User: The target is D-aminoacyl-tRNA deacylase: MIALIQRALSASVVVEGNIVGEIGPGLLVLLGVEQGDTEQKAQRLCERVLGYRIFSDENDKMNLNVQQAGGSVLVVSQFTLVADTQKGMRPSFSRGAIPQEADRLYQYFVAQCRERGVKTETGLFAADMKVSLVNDGPVTFWLQV

The starting antibody Fv, numbered sequentially along each chain, is: VH: QVQLQESGPGLVKPSETLSLTCTVSGFPVSEGDWHWVRQAPGKGLEWLGVIDYEEVTHYNTPFTSRLTISVDTSKNQFSLKLSSVTAADTAVYYCAREEEYDLPHWGQGTLVTVSS VL: EIVLTQSPDFQSVTPKEKVTITCRASQSVIKFLHWYQQKPDQSPKLLIKHAKTLESGIPSRFSGSGSGTDFTLTINSLEAEDAATYYCQQSYAYPWTFGQGTKLEIK

Predicted structure:
């Protein structure tokens, strides 16, 4: 399971002209669900995402996680994160979970973020989403379990 | 450019095993997701099953006890075996390659008739 | 299992007319719905993938719309070569399923 996380001043998801999820300061989390992923992997990835120290403290050092910084998370399904891009100019998506299982584990990941007390907004699974953010930094990390 | 070709006997006796092979050109069979689909004469398309790049299989419910899909990487082929056939298994059989959860690549199809 | 119901089963159409075929899913498939064209004695040919995306090499008179449970294939200005059977197919969940087909004939 893959999370590409970006530190944000703001982020939003628009579907068919309507905002379906929106946050201020926090993390944009692009989530990719792979074949063979489990709820255990989703829990571990959630812990790593929420615990990852990428927010600046008072000395301008990345020592705080999103909870310590009082931020929110916007979790967006990103099927293309599972693409094999190592060969040629055409991505391969054979490593991705079937959509029903990807949707189930995406919802499970969101629930795990909420159970840990983090304000969590979402996109709409597999929709044509327009994702906007102001990346604060920029700061971007790729996490995999 | 990937190409798919079905081959096998056009006539199979009732209660015997229907066996078909799909020869893949232009793409490694070990790297794709490979489907079998059939069409009884004058009828619609029926999905039979898939074997993925990890050789994990998923079969349509009516076929779980009779259907086997397998891969032969040395010949760049994948195969279908359907046991205990009846006249209801008479159909054109297609092999297909999945891309992005759709089927853009199909073989020409091969008619298999189940008759005594 | 997800049942796809197409409408109509059969339609006789005059060239240059607009044709609309519907596909209704028994539960949401989100956008994981695809359209195929099959001419007599030929393999199915992918026309529209993921509800709305035109496959490379397919004429722009074909279009797809819908999401969730209700989907539409549209042919804007029918041509004689469009006489065929059209199938919708879902890939949201196993088993994958096809609609029963819609046969278009030219008057």
């Amino acid at each position: 399971m893959i999370a590409l996380i970006q530190r944000a001043l703001s982020a939003s998801v628009v579907v068919e002209g309507n905002i379906v999820g929106e946050i201020g300061p926090g993390l944009l989390v692009l989530l990719g669900v792979e074949q063979g992923d489990t709820e255990q992997k989703a829990q571990r990835l959630c812990e790593r995402v929420l615990g990852y120290r990428i927010f600046s403290d008072e000395n301008d050092k990345m020592n705080l996680n999103v909870q310590q910084a009082g931020g929110s998370v916007l979790v967006v399904s990103q099927f293309t994160l599972v693409a094999d891009t190592q060969k040629g100019m055409r991505p391969s998506f054979s490593r991705g979970a079937i959509p029903q299982e990807a949707d189930r584990l995406y919802q499970y990941f969101v629930a795990q973020c909420r159970e840990r007390g983090v304000k969590t907004e979402t996109g709409l699974f597999a929709a044509d989403m327009k994702v906007s953010l102001v990346n604060d930094g920029p700061v971007t990390f790729w996490l995999q379990v | 450019q990937v190409q798919l070709q079905e081959s096998g006997p056009g006539l199979v006796k009732p209660s015997e095993t229907l066996s078909l092979t799909c020869t893949v050109s232009g793409f490694p069979v070990s790297e794709g997701d490979w489907h079998w689909v059939r069409q009884a004469p004058g009828k619609g398309l029926e999905w039979l099953g898939v074997i993925d790049y990890e050789e994990v299989t998923h079969y349509n419910t009516p076929f779980t006890s009779r259907l086997t899909i397998s891969v032969d990487t040395s010949k760049n082929q994948f195969s279908l075996k359907l046991s205990s056939v009846t006249a209801a298994d008479t159909a054109v059989y297609y092999c297909a390659r999945e891309e992005e959860y759709d089927l853009p690549h199909w073989g020409q199809g091969t008619l298999v008739t189940v008759s005594s | 299992e997800i049942v796809l119901t197409q409408s109509p089963d059969f339609q006789s159409v005059t060239p240059k007319e607009k044709v609309t075929i519907t596909c209704r899913a028994s539960q949401s498939v989100i956008k994981f719905l695809h359209w195929y064209q099959q001419k007599p004695d030929q393999s199915p040919k992918l026309l529209i993938k993921h509800a709305k995306t035109l496959e490379s090499g397919i004429p722009s008179r074909f279009s797809g719309s819908g999401s969730g449970t209700d989907f539409t294939l549209t042919i804007n200005s029918l041509e004689a070569e469009d006489a065929a059977t059209y199938y919708c197919q879902q890939s949201y969940a196993y088993p994958w399923t096809f609609g029963q087909g819609t046969k278009l004939e030219i008057k």

All structures and binding outcomes here are computed predictions, not measurements.

The first variant is VH E31P + VH Y101R + VL S91R. VH Y101, in CDR-H3, rests against target F79 and P99 and hydrogen bonds to the A97 backbone. VH E31 only grazes target K87 and S94, as VL S91 does I98 and P99. Is the target bound more firmly than by the template, meaning the best design so far?

Advisor: No, far less firmly in the prediction, and no reliable pose emerges. Two arginines near a largely nonpolar patch may be costly, and proline may distort CDR-H1, but their effects can't be separated.

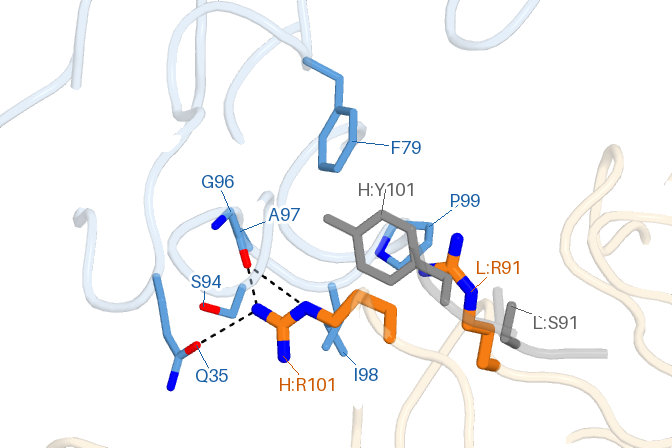
VH Y101R + VL S91R near target F79, A97, I98 and P99, with old side chains gray, new ones orange and target residues blue. In every panel, a dashed line is a polar contact in that particular model; a bond that most other predictions lack is treated as absent in the text.

User: VL K31, in CDR-L1, contacts target A126 and bonds to its backbone. VL Y92, in CDR-L3, lies against target P99 and Q100, with a backbone-to-backbone hydrogen bond to Q100 and a side-chain one to D103. Would you keep VL K31L + Y92F or drop it?

Advisor: Drop it; predicted binding suffers badly. The complex is too uncertain to read contacts from. Both edits remove hydrogen-bonding groups, so losing the links to target A126 and D103 is a plausible cause.

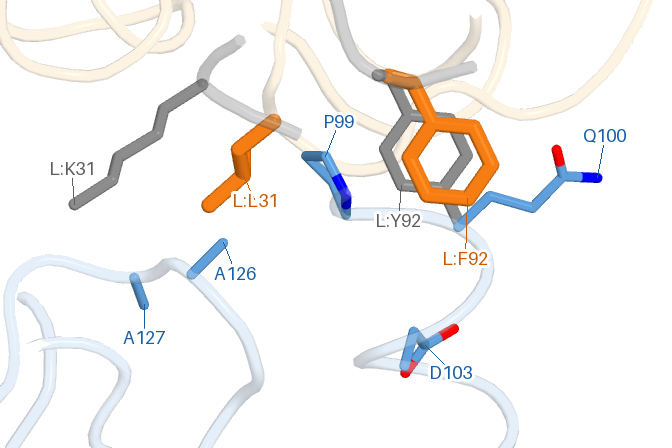
VL K31L + Y92F beside target P99, Q100, D103 and A126.

User: VL F32, in CDR-L1, touches target A126 and shares target P99 with VL Y92. Could you check whether VL F32Y + Y92S gives the target a stronger partner?

Advisor: No, a much weaker one is predicted, without a dependable pose. Serine probably can't cover the helical P99 and Q100 of the target as a ring does, though the added hydroxyl at VL 32 may also matter.

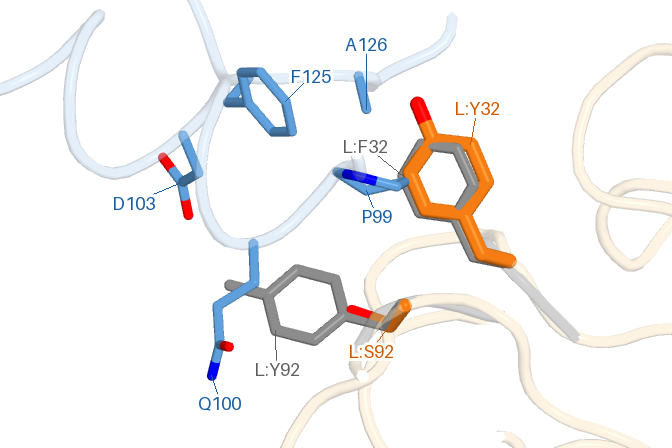
VL F32Y + Y92S laid onto the template's pose, with target P99, Q100, D103, F125 and A126.

User: VH E100, in CDR-H3, leans on target F93. Does VH E100D + VL F32V + VL S91G, which also changes the ring on target P99 and A126 and the serine near I98, reduce the binder's hold?

Advisor: Yes, the modelled hold is greatly reduced, and the binder can't be placed with confidence. All three side chains shrink, which may leave the interface underfilled.

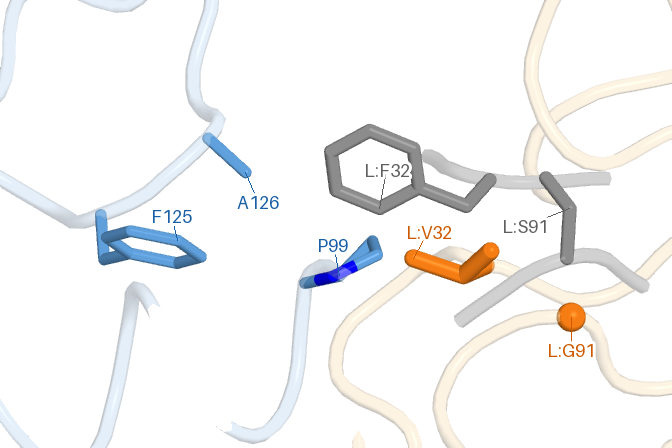
VL F32V + S91G with target P99, F125 and A126.

User: VH E100R + VL Y92R replaces the glutamate on target F93 and the tyrosine on target P99, Q100 and D103. Good idea or bad idea for binding?

Advisor: Bad idea; computed binding drops sharply, leaving no trustworthy pose. Arginine might seem a match for target D103, but the lost ring, the charge reversal at VH 100, or both probably outweigh any attraction.

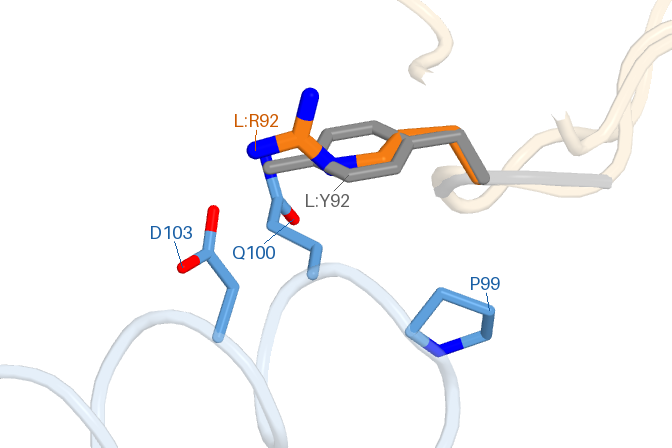
VL Y92R superimposed on the template's pose, beside target P99, Q100 and D103.

User: VL A93, in CDR-L3, sits against target Q100. Is the VL A93H variant a stronger binder than the template?

Advisor: No, it is predicted to be far weaker, so the starting design remains the template. This one edit is enough to leave the pose uncertain. Histidine may be too bulky beside target Q100, though there are no contacts to confirm that.

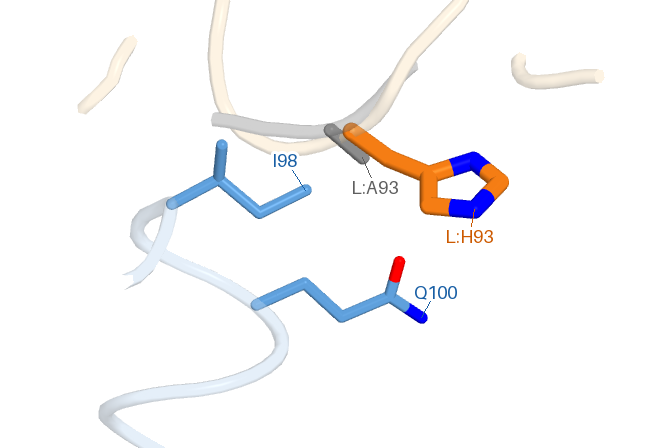
VL A93H next to target I98 and Q100.

User: In CDR-H2, VH D52 and E54 each just brush target Q35. I'm curious whether VH D52L + E54N leaves the target bound more firmly.

Advisor: Yes, more firmly by prediction, and this variant becomes the template. VH L52 now settles against target Q35, while VH N54 stays marginal. The gain could come from that contact or from shedding two negative charges, and neither edit can take sole credit.

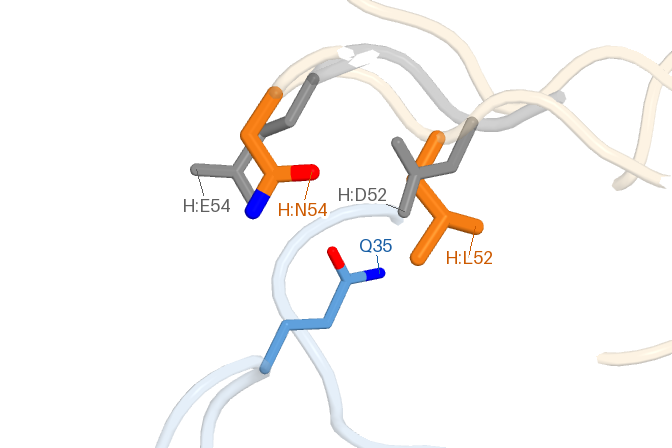
VH D52L + E54N around target Q35.

User: In this template, VH Y101 contacts target F79, A97 and P99 and still bonds to the A97 backbone. Would you keep VH Y101F or drop it?

Advisor: Either way; predicted binding hardly shifts, so the template keeps tyrosine. Phenylalanine loses the hydrogen bond but retains those neighbours and adds target I98. Elsewhere, VL W96 leaves target I98, and VH E31 is no longer close to the like-charged target D84. The ring seems to matter more than its hydroxyl.

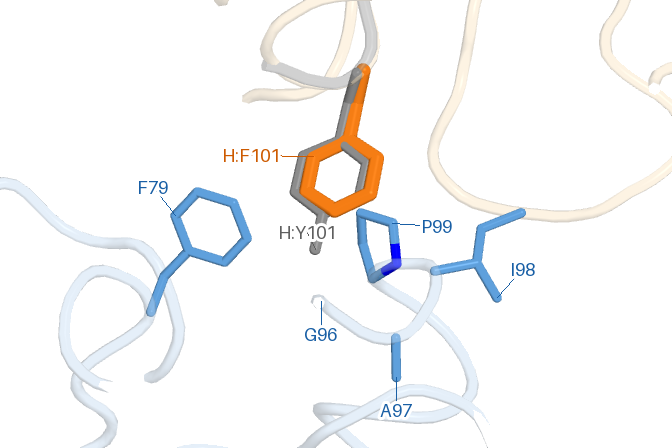
VH Y101F among target F79, A97, I98 and P99.

User: VL S91, in CDR-L3, hardly reaches target I98 and P99. Could you check whether VL S91D makes a stronger partner for the target?

Advisor: No, a weaker one is expected, and serine stays. The aspartate is just as peripheral, so its own contacts don't explain the result. Farther off, VH D33 loses contact with target S94 and VH L52 with target Q35, while VH E31 moves away from target D84. A charge in this spot may unsettle how the loops sit.

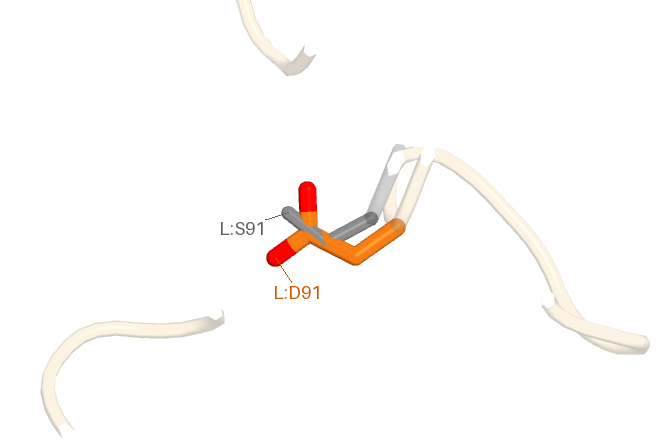
VL S91D, with no target residue near enough to draw.

User: VH L52 lies against target Q35. Does VH L52N reduce how well the binder holds on?

Advisor: No, the computed hold is about the same, and the template keeps leucine. Asparagine maintains the contact with target Q35 and adds a hydrogen bond to it. Since both neutral side chains serve, the earlier CDR-H2 gain probably doesn't depend on leucine being hydrophobic.

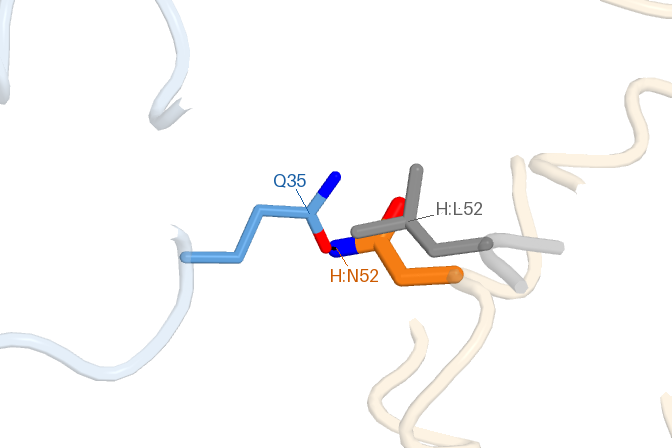
VH L52N facing target Q35.

User: VH D33, in CDR-H1, touches target S94. VH D33N: good idea or bad idea?

Advisor: Good idea; predicted affinity rises greatly, and the edit joins the template. VH N33 keeps the contact and gains a hydrogen bond to the backbone of target S94. The amide is nearly the same size as the carboxylate, but it can donate a hydrogen bond and is probably less costly to bury against this loop.

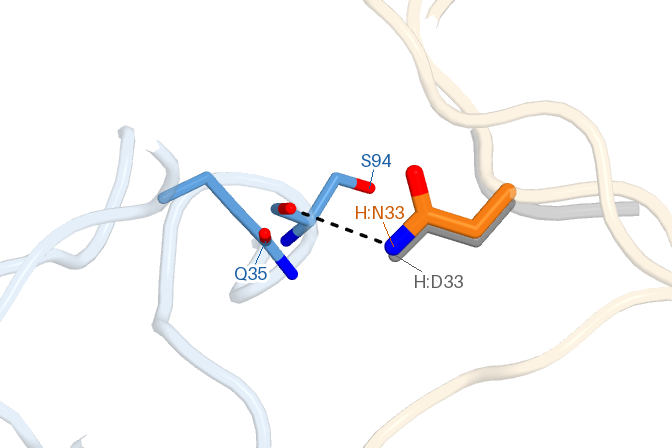
VH D33N with target Q35 and S94.

User: VH E31 now forms a salt bridge with target K87, and its backbone bonds to target S94. VH N33 also holds S94, and VL A93 meets target Q100. Is VH E31Y + VH N33L + VL A93F a stronger binder than the template?

Advisor: No, it is modelled as far weaker and isn't carried forward. VH Y31 rests on target K87 without a salt bridge, and its backbone bond moves to target S92. VH L33 touches target S94 without the hydrogen bond. VL F93 still meets target Q100, and VH Y101 gains target I98. Nonpolar contact probably fails to replace the polar links, and bulk at VL 93 may also hurt, as histidine suggests.

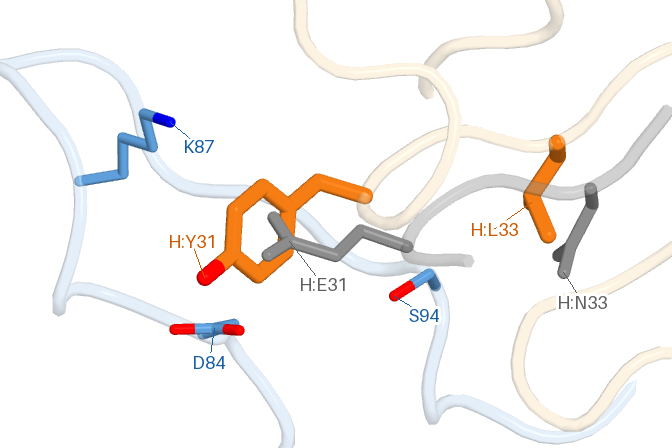
VH E31Y + N33L near target D84, K87 and S94.

User: VH Y53, in CDR-H2, lies across target Q35, S94 and R95. VH Y101 covers target F79, A97 and P99, and VL S91 skims target I98 and P99. I'd like to know whether VH Y53R + VH Y101F + VL S91G binds the target more firmly.

Advisor: Yes, firmer binding is predicted, and all three edits enter the template. VH R53 forms a salt bridge with target D84 and a hydrogen bond to S94, staying against S94 and R95 despite R95's like charge. VH F101 trades its bond to target A97 for contact with I98, VL G91 remains peripheral, and VH N33 gains a hydrogen bond to target Q35. The arginine is a plausible source of the gain, since VH Y101F alone is neutral in an earlier template, but no variant separates it from VL S91G.

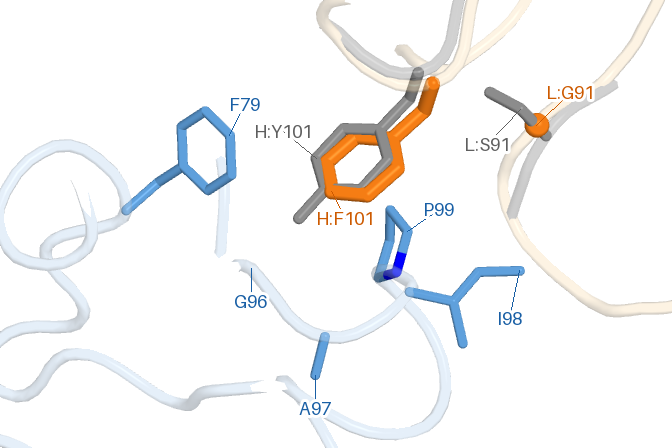
VH Y101F + VL S91G by target F79, A97, I98 and P99.

User: VH N33 now bonds to both target Q35 and the S94 backbone. Would you keep VH N33S or drop it?

Advisor: Drop it; modelled binding suffers. Serine scarcely reaches either residue, and the salt bridge between VH R53 and target D84 also disappears. It is polar but probably too short to span this gap.

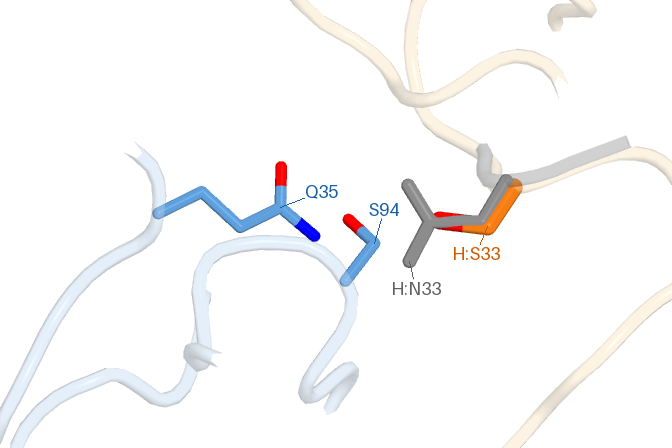
VH N33S beside target Q35 and S94.

User: Which design is best overall?

Advisor: The template carrying VH D33N + D52L + Y53R + E54N + Y101F and VL S91G. It is predicted to bind far better than the start, with a confidently modelled interface. Its sequence is: VH: QVQLQESGPGLVKPSETLSLTCTVSGFPVSEGNWHWVRQAPGKGLEWLGVILRNEVTHYNTPFTSRLTISVDTSKNQFSLKLSSVTAADTAVYYCAREEEFDLPHWGQGTLVTVSS VL: EIVLTQSPDFQSVTPKEKVTITCRASQSVIKFLHWYQQKPDQSPKLLIKHAKTLESGIPSRFSGSGSGTDFTLTINSLEAEDAATYYCQQGYAYPWTFGQGTKLEIK

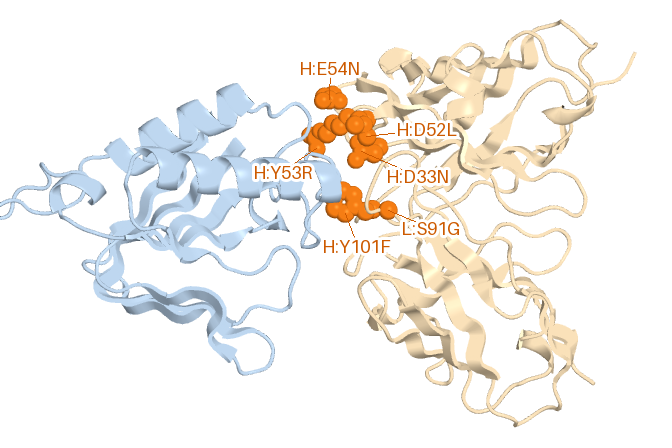
The whole final complex, with the target pale blue, the binder pale orange and side chains that differ from the start as orange spheres.

User: What does this target want from a binder?

Advisor: At the target's polar loop residues Q35, D84, K87 and S94, the predictions favor matched polar partners. The clearest is asparagine at VH 33, which beats both aspartate and serine. The best design also pairs VH R53 with target D84 and VH E31 with target K87, though neither is tested alone. VH 52 accepts leucine or asparagine.

Around target F79, I98, P99, Q100 and A126, they favor keeping aromatic rings: tyrosine or phenylalanine at VH 101 and, judging from combined edits, VL F32 and Y92. VL 93 appears to need a small side chain such as alanine, and VL 91 a small neutral residue such as serine or glycine.

The predictions argue against acidic residues at VH 33 or VL 91, bulk at VL 93, and combinations that strip away the rings or swap hydrogen-bonding side chains for nonpolar ones at several positions at once.